The target is glucosidase 2 subunit beta from Clupeocephala.

Target sequence: MELHFQLILAFLLFSECFVETKKIRGLSMSYRRLYRERKSFLCMDGSRLIPFSQVNDDYCDCADGSDEPGTAACHNGRFYCMNLGFRPHYIPSSRVNDGICDCCDGSDEFASRIQCSNKCRMLGQKERQELEERMKAVNEGLHLKKQLIEEGALIWQEKQVSCDCLLSTIQALLFTSLTFYLYSLSLPLSLSLSLSLSLSLSLPPSLPLSLAVDSAVAELQKVEEAYDTVQMEIRELKEKLAIDYGPEREFVFLLSRCVQMAVSEYTYTLCPFSQVTQKNNVGSEVMLGKWDGWLGPADSPYRQMKYDEGEACWQGPKRSTVVSLVCGTETDLRSVKEPSKCLYTMELQTPAACSLNTQRRSIHNEL

Starting minibinder sequence: GPAEKVTEDFIALMRYQYRQMRKKARSLRRKGMAEKIVRKYVRDFRRNMFEVTKRFQRFLKKLEELERAQ

All structures and binding outcomes here are computed predictions, and none has been measured in an experiment.

## Candidate 1: Tyr41

Problem: What happens with arginine in place of Tyr41, in the binder's second helix?

Solution: Predicted affinity falls sharply. Tyr41 rests against the target's Val161 and Cys165, whereas the arginine variant cannot be placed reliably on the target. A flexible, charged side chain is probably a poor substitute for a ring on this nonpolar patch.

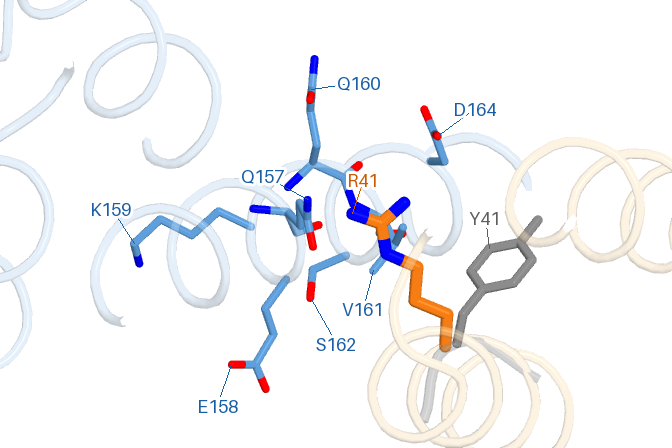
Arginine (orange) in place of Tyr41 (gray), overlaid on the starting pose, with target residues (blue) including Glu158, Val161 and Asp164. The close-ups each come from a single predicted structure, whose polar contacts are dashed; only those that persist from model to model count as bonds in the text.

## Candidate 2: Val52

Problem: How does leucine in place of Val52, midway along the binder's second helix, fare?

Solution: The mutation is computed to be unfavorable. Both side chains meet the target's Ala172 and Leu173. Elsewhere, binder Arg58 gains a salt bridge to target Glu219, but binder Arg55 and Phe56 lose target Ala226 and Thr176, respectively. The longer leucine may nudge its neighbors out of position.

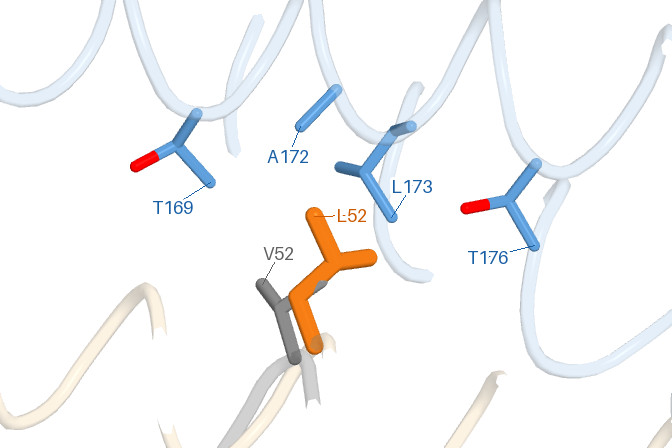
Leucine in place of Val52, with target Thr169, Ala172, Leu173 and Thr176.

## Candidate 3: Leu13

Problem: Does isoleucine in place of Leu13, in the binder's first helix, make a difference?

Solution: Predicted affinity holds about level, and leucine stays. Leu13 touches the target's Ala172 and Phe175, while isoleucine keeps only Phe175. New contacts from the binder's second helix to target Phe180, Ala216 and Val223 may offset the loss.

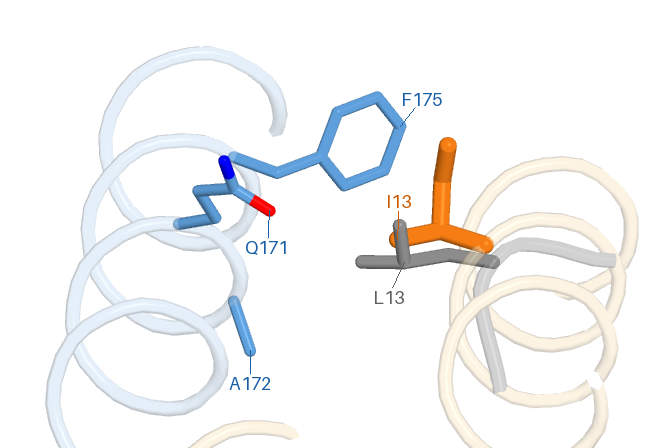
Isoleucine in place of Leu13, with target Gln171, Ala172 and Phe175.

## Candidate 4: Ile37

Problem: What follows from tyrosine in place of Ile37, early in the binder's second helix?

Solution: This is computed to be strongly unfavorable. Ile37 nestles against the target's Leu154 and Val161, but with tyrosine no dependable binding arrangement emerges. The large, polar-tipped ring may not fit where a compact hydrocarbon does.

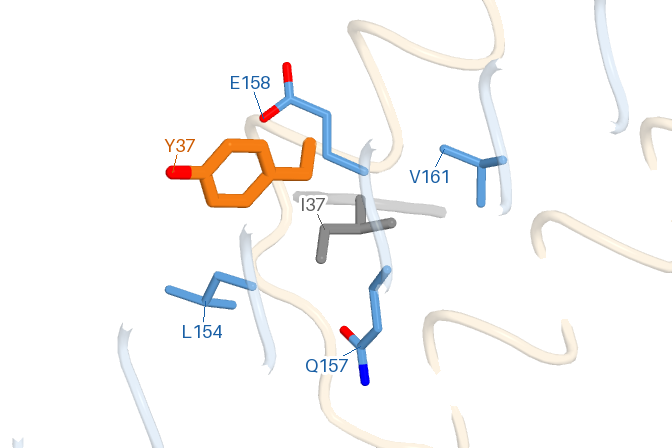
Tyrosine in place of Ile37, with target Leu154, Gln157, Glu158 and Val161.

## Candidate 5: Asn48

Problem: What does glutamine in place of Asn48 do in the binder's second helix?

Solution: Predicted affinity falls. Asn48 both lies against and hydrogen-bonds to the target's Thr169. Glutamine, one carbon longer, keeps the bond but leans on target Cys165 instead, and binder Arg58 gains a salt bridge to target Glu219. These contacts do not readily explain the decline.

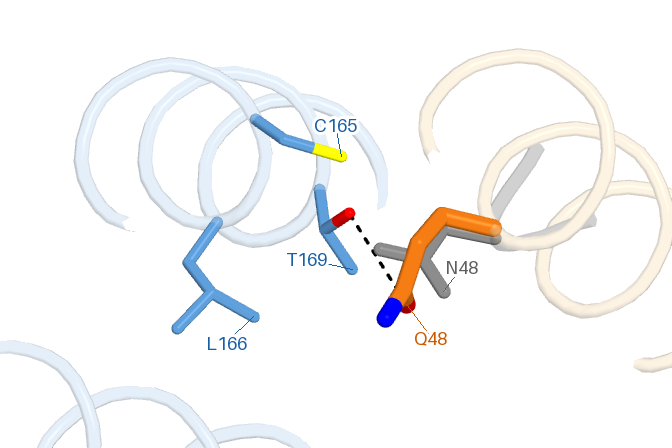
Glutamine in place of Asn48, with target Cys165, Leu166 and Thr169.

## Candidate 6: Phe45

Problem: How does the binder respond to proline in place of Phe45, within its second helix?

Solution: There is a large fall in predicted affinity. Phe45 sits against the target's Ser168, while the variant's position is too uncertain to assign contacts. Proline removes the aromatic ring and lacks the backbone hydrogen-bond donor a helix uses, so it may disturb both packing and fold.

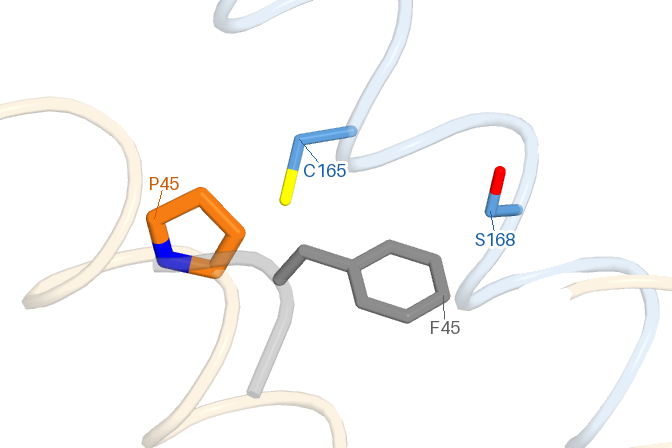
Proline in place of Phe45, overlaid on the starting pose, with target Cys165 and Ser168.

## Candidate 7: Ile37

Problem: What is the effect of methionine in place of the binder's Ile37?

Solution: It is computed to be unfavorable. Methionine touches the target's Glu158 instead of Leu154 and Val161, and binder Arg55 loses target Ala226. Together with the tyrosine result, this suggests that the site prefers isoleucine's compact, branched shape, and that hydrophobicity alone is not enough.

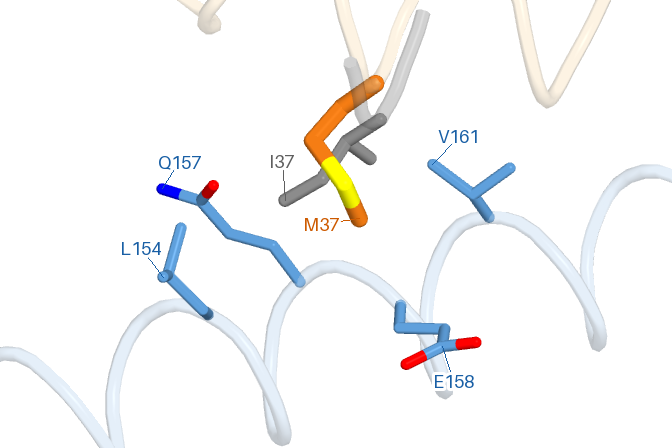
Methionine in place of Ile37, with target Leu154, Gln157, Glu158 and Val161.

## Candidate 8: Asp9

Problem: How does phenylalanine in place of Asp9, in the binder's first helix, compare?

Solution: Predicted affinity is essentially unchanged, so the starting sequence remains the best design so far. Either residue contacts the target's Phe175, and the variant loses the contact between binder Arg55 and target Ala226. Aromatic rings often pair well, but this one finds no additional partner.

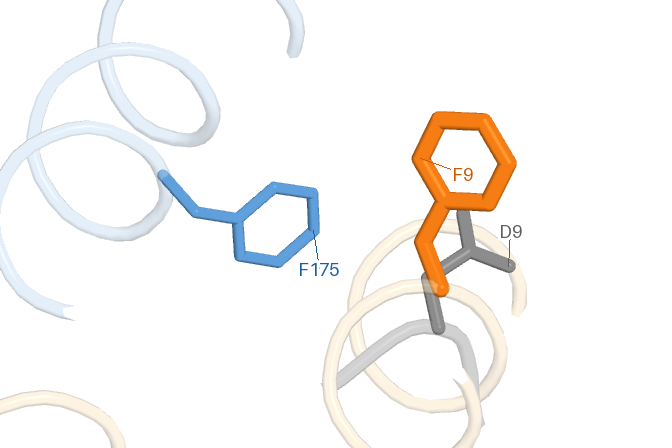
Phenylalanine in place of Asp9, with target Phe175.

## Candidate 9: Val6

Problem: What happens with phenylalanine in place of Val6, early in the binder's first helix?

Solution: Predicted affinity rises, making this the best design so far. Valine reaches only the target's Thr179, whereas phenylalanine also covers Leu182 and Tyr183. Binder Phe56 and Leu60 pick up target Thr179 and Tyr183, respectively, although binder Arg55 loses target Ala226. The ring probably buries hydrophobic surface that valine is too short to reach.

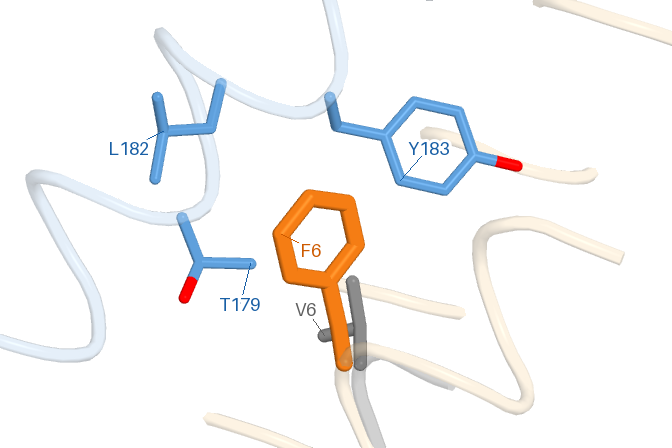
Phenylalanine in place of Val6, with target Thr179, Leu182 and Tyr183.

## Candidate 10: Arg55

Problem: With Phe6 carried forward, what does serine in place of Arg55 do in the binder's second helix?

Solution: The mutation is computed to be roughly neutral and is not kept. Arg55 only grazes the target's Leu173, Lys222 and Ala226, and serine just brushes target Val223. Neither seems to contribute much to the interface.

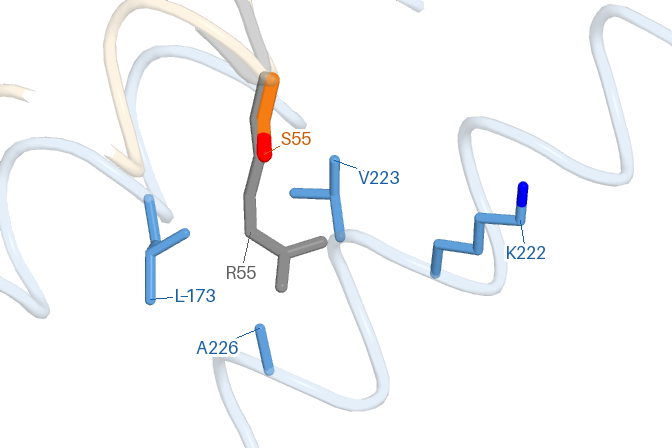
Serine in place of Arg55, with target Leu173, Lys222, Val223 and Ala226.

## Candidate 11: Phe6

Problem: How does asparagine in place of the binder's Phe6 fare?

Solution: Predicted affinity falls steeply, so Phe6 stays. Asparagine retains the target's Thr179 but gives up Leu182 and Tyr183. Like valine, it appears too short to span the patch, and its polar amide is probably ill suited to these hydrophobic neighbors.

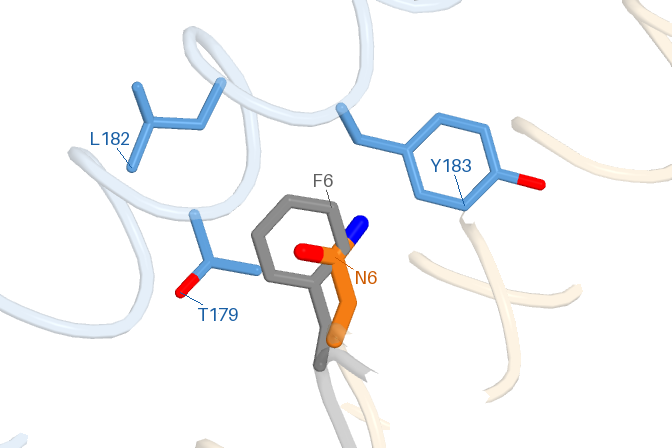
Asparagine in place of Phe6, with target Thr179, Leu182 and Tyr183.

## Candidate 12: Arg55

Problem: What follows from glycine in place of the binder's Arg55?

Solution: Little changes in predicted affinity, and arginine is retained. Its glancing contacts with the target's Leu173, Lys222 and Ala226 disappear, and glycine makes no lasting ones. As with serine, the inference is that this side chain is largely dispensable.

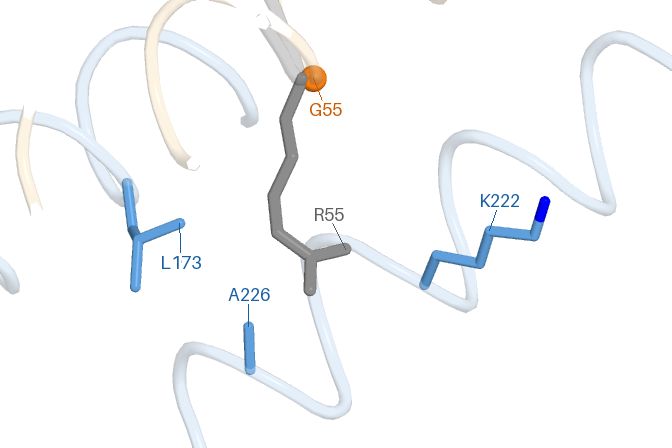
Glycine in place of Arg55, with target Leu173, Lys222 and Ala226.

## Candidate 13: Leu66

Problem: What is the effect of valine in place of Leu66, late in the binder's second helix?

Solution: It is computed to be about neutral, and leucine remains. Leu66 lies among the target's Leu191, Leu195, Ala212 and Val213. Valine reaches only the latter pair, and binder Ile37 loses target Val161. The contacts leave it unclear why these losses cost so little.

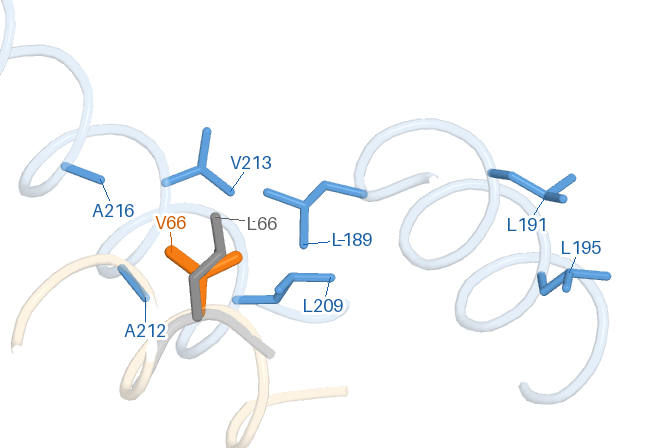
Valine in place of Leu66, with target residues including Leu191, Leu195, Ala212 and Val213.

## Candidate 14: Met33

Problem: Does phenylalanine in place of Met33, in the loop between the binder's helices, make a difference?

Solution: The mutation is computed to be favorable and is kept. Methionine touches the target's Gln157, while phenylalanine extends to Gln160 and Val161 as well. The backbone of binder Ala34 gains a hydrogen bond to target Gln157, binder Lys24 settles against target Asp164, and binder Lys36 takes over target Leu154 from binder Ile37. The broad, rigid ring may seat the loop more firmly on the target's helix.

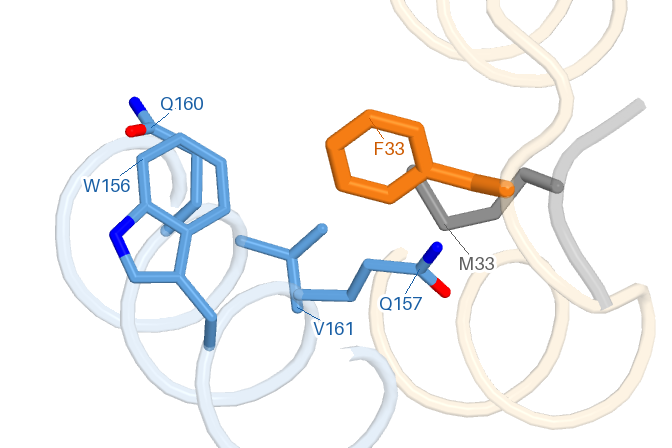
Phenylalanine in place of Met33, with target Trp156, Gln157, Gln160 and Val161.

## What the target wants

The best design overall has phenylalanine in place of both Val6 and Met33, and its predicted affinity is far above that of the start.

Final sequence: GPAEKFTEDFIALMRYQYRQMRKKARSLRRKGFAEKIVRKYVRDFRRNMFEVTKRFQRFLKKLEELERAQ

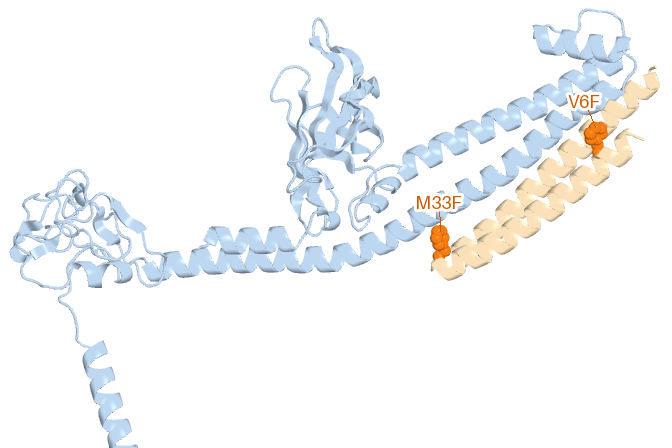
The whole final complex, with the target pale blue, the binder pale orange, and binder Phe6 and Phe33 as orange spheres.

The predictions favor broad aromatic side chains at two widely separated binder positions: 6, against the target's Thr179, Leu182 and Tyr183, and 33, against its Gln157, Gln160 and Val161. Along the binder's second helix, they favor keeping branched Ile37 and aromatic Tyr41 by target Val161, Phe45 at target Ser168, the short amide of Asn48 at target Thr169, and small Val52 against target Ala172 and Leu173.

Binder positions 9, 13, 55 and 66 tolerate the mutations tried. The predictions argue against a short polar residue at 6, tyrosine or methionine at 37, arginine at 41, proline within the helix at 45, and even one extra carbon at 48 or 52.